A tryptophan projects from a helix in this target, surrounded by other aromatic residues and close to strands rich in valine and leucine. The site belongs to a cupin type-2 domain-containing protein from Reticulibacter mediterranei, and the sequence shown may be just one domain of it.

The target: MFAAFSSTEPLNPAPAVGKQTWDEFVRYWYHKQDGYPTPQAQVPVLLEETVQVHDPVQVSVLTVTLEPGAQGAPPHRHPGPVFGFVVEGDILFEMRGHAPRTYKQGEVFYEPYGCVHLLANNPSPFSRAIFVAILLGEPGQPILTPVQLQAGTNDPVDDTQSSCH

The starting design, a 90-residue minibinder: MRRVLRLTLERLSDDRLRVTFDGKTYERPLEEDPDGNRFYRFPVNGLFVIIIFPHGENGVRVIVNAAGAPADAPPPEPSITADLELPDAR

Predicted starting complex, target first:
Amino acid sequence: MFAAFSSTEPLNPAPAVGKQTWDEFVRYWYHKQDGYPTPQAQVPVLLEETVQVHDPVQVSVLTVTLEPGAQGAPPHRHPGPVFGFVVEGDILFEMRGHAPRTYKQGEVFYEPYGCVHLLANNPSPFSRAIFVAILLGEPGQPILTPVQLQAGTNDPVDDTQSSCH
Amino acid sequence: MRRVLRLTLERLSDDRLRVTFDGKTYERPLEEDPDGNRFYRFPVNGLFVIIIFPHGENGVRVIVNAAGAPADAPPPEPSITADLELPDAR
């Protein structure tokens, strides 16, 4: 059973993996990563989501570096859920239908399948920002699809997929 | 700048997974927790990404964990290494 130890994350339901197996997993990770704490360390669950995926599933891992003040990609959708975390700096992040929020180093964000990603910007005029995104999708398909918005709104002009999960 | 690493996971059976990474394909046994759930895990920049295939269910559960760092450890590296465990069996 995974325990939620996050200091920066809303709690999700406990995972199915047992506590003993989880402690063994942390020891394995520590062994592989030198410098991480021993089995007595807390391992916070930063994000847990149950999602439907294809079989096979393509897992894409992106690293995005944004120079001071830089904007990320224009509005888009992903062909599956996205699990992101901020490695360095701050990211101003917004999904359509949700309030924008600035995520700090060590914080995680989630893009549900089919939802419109409006922005992921570096709001700092002084420092770069870096985030990692882990995307689940269908092999051979693009990792994002641009979305054109109706003028003056956050509403897509082509709303054939209106569901955001 | 953006760097992209891709892996493809295909469940071959209840306990075997095919992993394709960088044009190479490996077959792996899935690890099993005490509750019978099968999972595949990999580290990303000091975090764990765990993909759980729940027993008797479709879909997957994805967990992103942080391992605690020692107070005097250097900050995590900004670069991403998808350190996928390659099969040792040949």

That tryptophan is the target's W29, which initially meets binder P43 and F48. The binder's first strand pairs with target V57 to T65, and its seventh with target P44 to V51. All structures and binding changes here are computed by a predictive model, not measured. Each candidate carries one replacement, chosen by a script, and is compared with the incumbent, the best design so far.

## Tyrosine 40

What does Y40F do in the binder's fifth strand? It is predicted to be beneficial, and the candidate becomes the incumbent. The tyrosine has no consistent partner on the target, whereas the phenylalanine lies against target F25 and W29 as the binder repositions. Removing the hydroxyl probably makes the ring easier to bury among these aromatics.

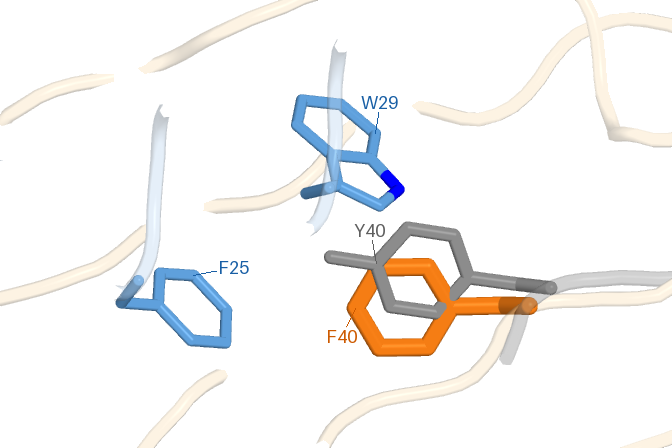
Y40F by target F25 and W29, with the old binder overlaid on the new pose, the old side chain gray, the new one orange and target residues blue. The close-ups each come from a single predicted structure, whose polar contacts are dashed; some don't hold up in repeat predictions, and the text doesn't count them.

## Asparagine 58

How does N58W fare in a binder loop? Computed binding goes down. The tryptophan rests against target Q52, which the asparagine only grazes, but the binder moves, parting its F21 from target W22 and its F40 from target W29. The local gain seems to cost more valuable aromatic contacts elsewhere.

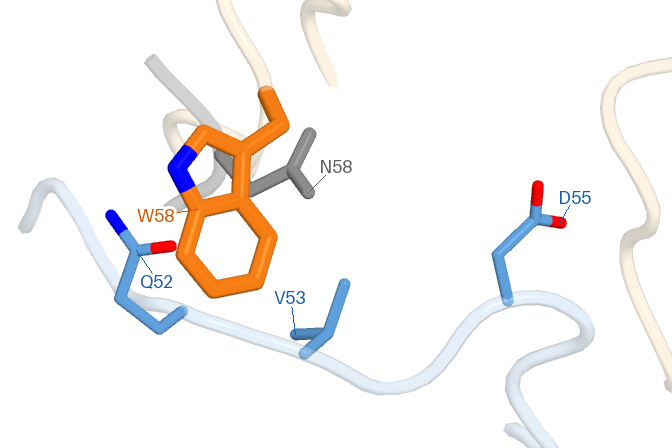
N58W with target Q52, V53 and D55.

## Leucine 9

What follows from L9H in the first strand? The candidate is expected to be a far weaker binder. The leucine hydrogen bonds to target V57 through the backbone and nestles against V57 and V59. With histidine, the model cannot place the binder reliably, suggesting that a polar ring suits these valines poorly.

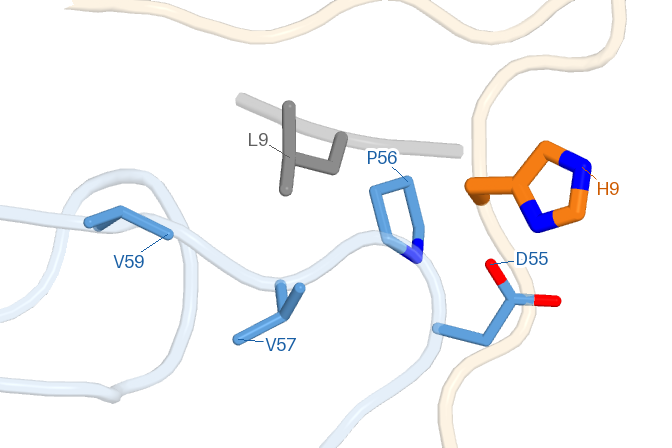
L9H overlaid on the earlier pose, with target D55, P56, V57 and V59.

## Leucine 17

What about L17V, in the second strand? It is predicted to be deleterious. The leucine just brushes target W29, and the shorter valine has no lasting target contact. The binder also moves, separating its F40 from W29, so the leucine may help support the neighboring aromatic packing.

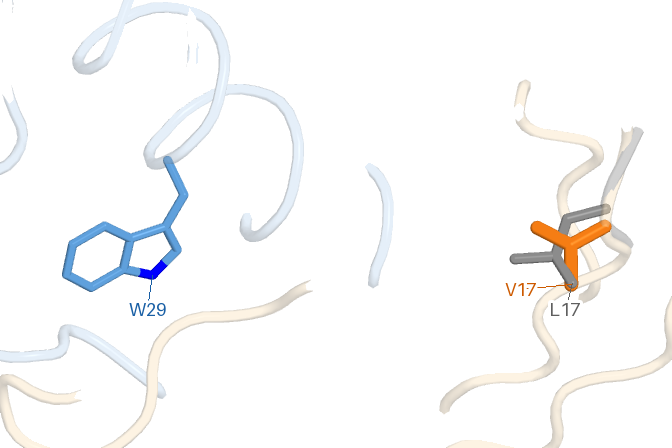
L17V near target W29.

## Leucine 17 again

And L17F, with a larger side chain at the same spot? The modelled interaction gets much weaker, and no dependable arrangement emerges. Leucine's faint contact with target W29 explains little by itself. Since both smaller and larger residues lose, the position may need a close fit within the binder.

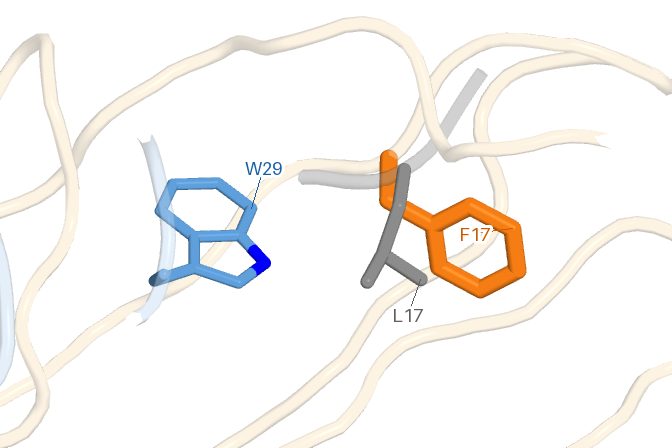
L17F overlaid on the earlier pose, near target W29.

## Phenylalanine 42

How does the fifth strand respond to F42N? The replacement is expected to reduce affinity sharply. The phenylalanine covers target V59 and V61, while the asparagine candidate has no trustworthy bound structure. A small polar amide is probably a poor cover for this greasy surface.

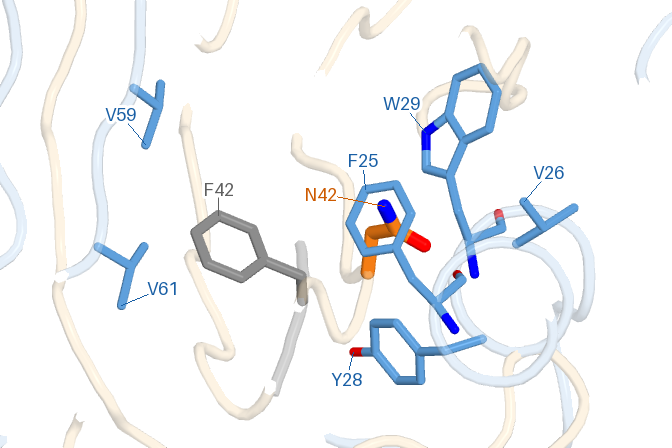
F42N overlaid on the earlier pose, with target residues including F25, W29, V59 and V61.

## Asparagine 45

What comes of N45R, in the loop after the fifth strand? Computed binding goes up, and this is the new incumbent. Both residues lean on target V132, so the contacts do not explain the gain. Arginine's long, flexible chain may cover the valine while leaving its charge in water.

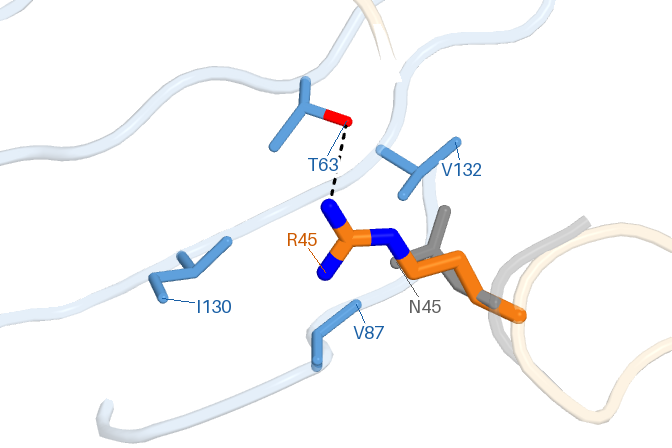
N45R with target T63, V87, I130 and V132.

## Leucine 5

What happens with L5P in the first strand? The modelled interaction gets weaker. The backbone hydrogen bond to target V61 survives, but the leucine's packing against target W22 and V61 disappears. As the binder resettles, new contacts form with target Q58 and L47, while binder L7, V49 and A82 lose target W22, I134 and T63, respectively. Proline is short and lacks a backbone NH, which likely makes it awkward in a paired strand.

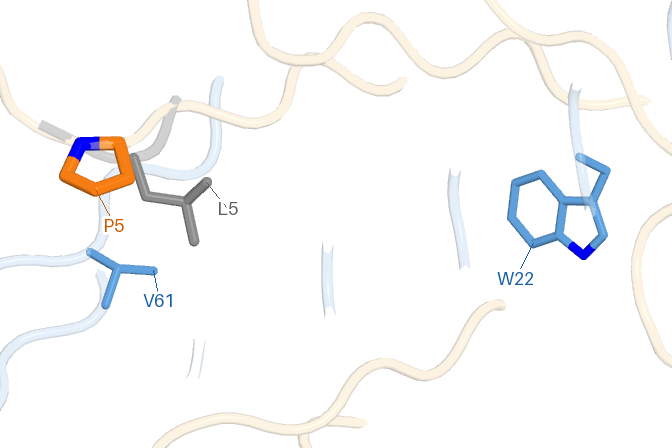
L5P with target W22 and V61.

## Arginine 41

Where does R41Y, in the fifth strand, lead? The candidate is expected to be a weaker binder. The arginine hydrogen bonds to target Y30 through its own backbone, reaches the backbone of target Y36 and P37, and lies along Y36. The tyrosine instead meets target F25 and W29 in an altered arrangement that pulls binder L5, L7 and F21 off target W22. The new aromatic contacts apparently do not repay those losses.

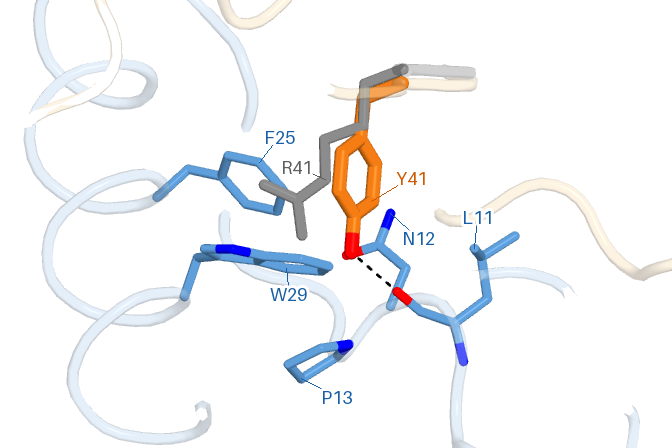
R41Y with the old binder overlaid on the new pose, and target residues including P13, F25 and W29.

## Threonine 81

What is the effect of T81I, in a loop near the binder's C-terminus? It is expected to reduce affinity. The threonine skims target T63, and the isoleucine only skims V61 and T63. Meanwhile the binder moves, losing the backbone bond from its A82 to target T63 and the contacts of its L7 and L84 with target W22 and L62. The extra hydrophobic bulk seems to disturb more than it buries.

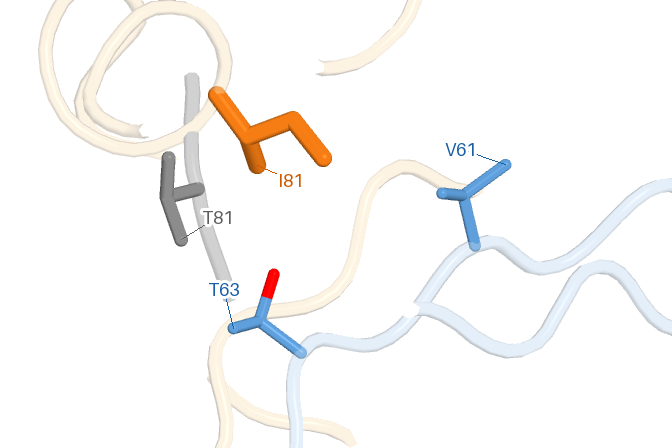
T81I near target V61 and T63.

## Valine 60

How does V60N play out in the seventh strand? Computed binding drops steeply, leaving the binder's placement uncertain. The valine pairs with the backbone of target V51 and sits against target V53. Asparagine is more polar and less inclined to form strands, so it may undermine both interactions.

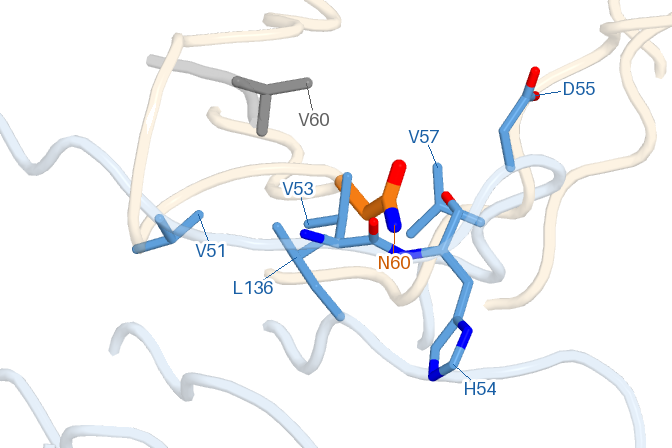
V60N overlaid on the earlier pose, with target residues including V51, V53, V57 and L136.

## Arginine 45

What if R45F puts a ring in this binder loop? It is predicted to be strongly deleterious. The arginine rests on target V132, but with phenylalanine no credible complex is found. Asparagine and arginine both fit here, so the position may need a polar tip or have no room for a rigid ring.

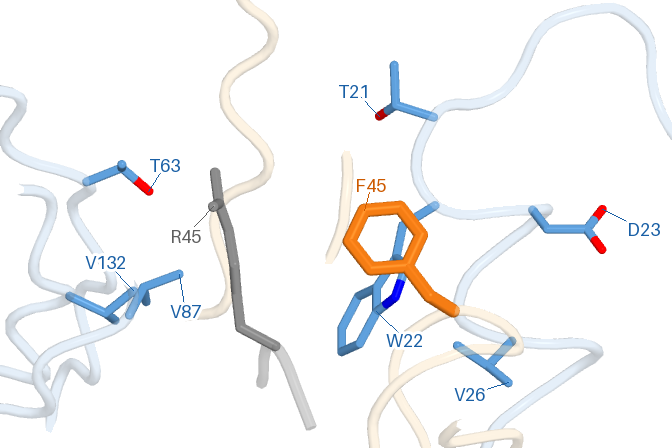
R45F overlaid on the earlier pose, with target residues including W22, T63, V87 and V132.

## Leucine 84

What does L84D bring to the binder's tail? The modelled interaction gets stronger, and the candidate takes over as incumbent. The leucine touches target L62, while the aspartate makes no persistent contact. In the adjusted complex, binder M1 and R3 gain backbone bonds to target T65 and T63. Binder L5 trades its packing on target W22 and V61 for W29, and binder V4 leaves target S60. Releasing the tail may let the first strand pair more fully.

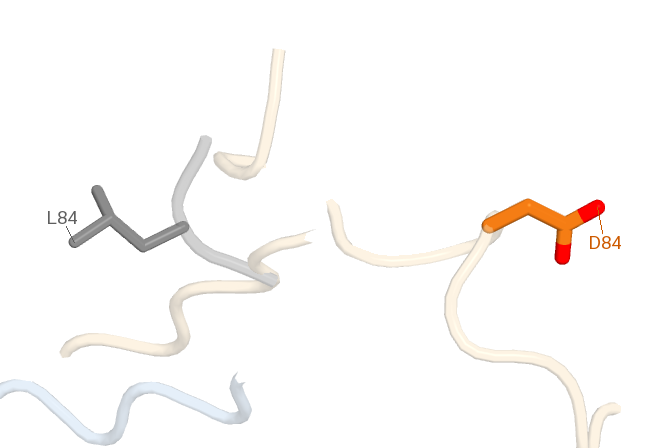
L84D with the old binder overlaid on the new pose, and no target residue close enough to draw.

## Aspartate 22

What does reversing a loop charge with D22R do? It is expected to enhance affinity, so the replacement is kept. Both residues hydrogen bond to target Y28 and lie against it. Elsewhere, binder R6 gains a hydrogen bond to target S60, while binder V4 and F21 lose target L62 and K32. These contacts offer no clear explanation, though a positive charge may suit a helix that carries target E24.

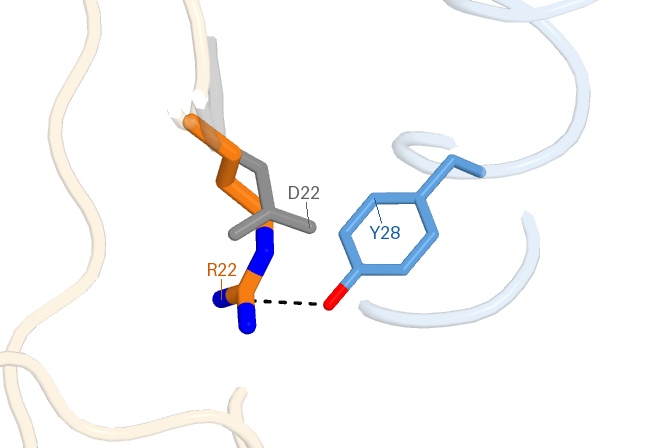
D22R beside target Y28.

## Asparagine 58 again

How does N58Q compare with the incumbent? It is predicted to be neutral and is not kept. The asparagine lightly touches target Q52, V53 and D55, and the glutamine just Q52 and V53, while binder P76 picks up target Y36. This loop seems to accept either amide more readily than tryptophan.

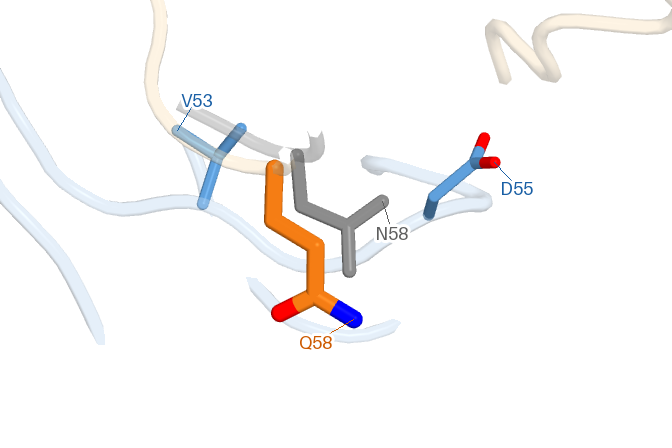
N58Q near target V53 and D55.

## Threonine 81 again

What difference does T81D make? Computed binding stays about level, and the incumbent stands. The threonine by now has no regular target partner, whereas the aspartate forms a salt bridge with target K32. Such a pair may gain little over the same charges surrounded by water.

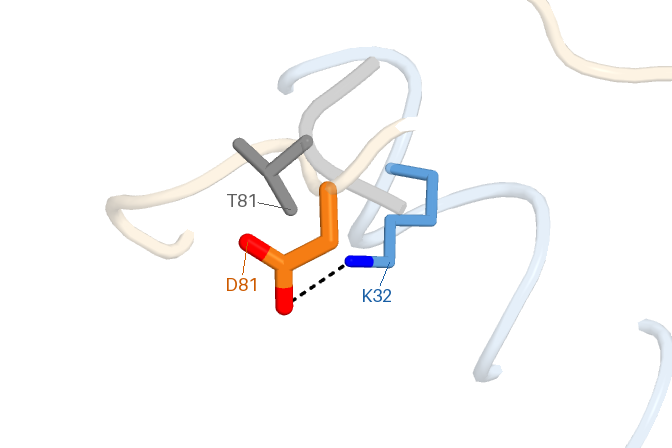
T81D with target K32.

## What the target wants

The best design carries D22R/Y40F/N45R/L84D and is expected to be a much stronger binder than the start, with a confidently modelled interface.

Its sequence: MRRVLRLTLERLSDDRLRVTFRGKTYERPLEEDPDGNRFFRFPVRGLFVIIIFPHGENGVRVIVNAAGAPADAPPPEPSITADDELPDAR

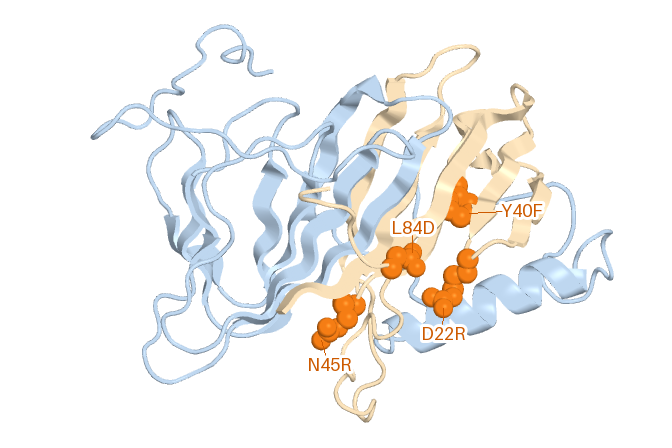
The final complex, with the target pale blue, the binder pale orange and the side chains that differ from the start as orange spheres.

The predictions favor backbone pairing along both target strands, backed by hydrophobic side chains. Binder L5, L7 and L9 follow target V61, V59 and V57, while binder V60, V62 and V64 follow target V51 to L46, with a salt bridge from binder R61 to target E48.

Around the target's helix, they favor nonpolar rings. In the final model, binder F21 meets target F25, Y28 and W29, binder F42 bridges target W29 and V59, and binder F40 has moved to target W22. Leucine is preferred at binder position 17, and arginine at 22, 41 and 45, where it can combine packing with hydrogen bonding. Position 84 does better with aspartate than with leucine.

The predictions argue against polar residues at binder positions 9, 42 and 60, proline at 5, and hydrophobic bulk at loop positions 45, 58 and 81. A new contact is worth little if it displaces the binder from its strand pairing or from the aromatic patch around target W22 and W29.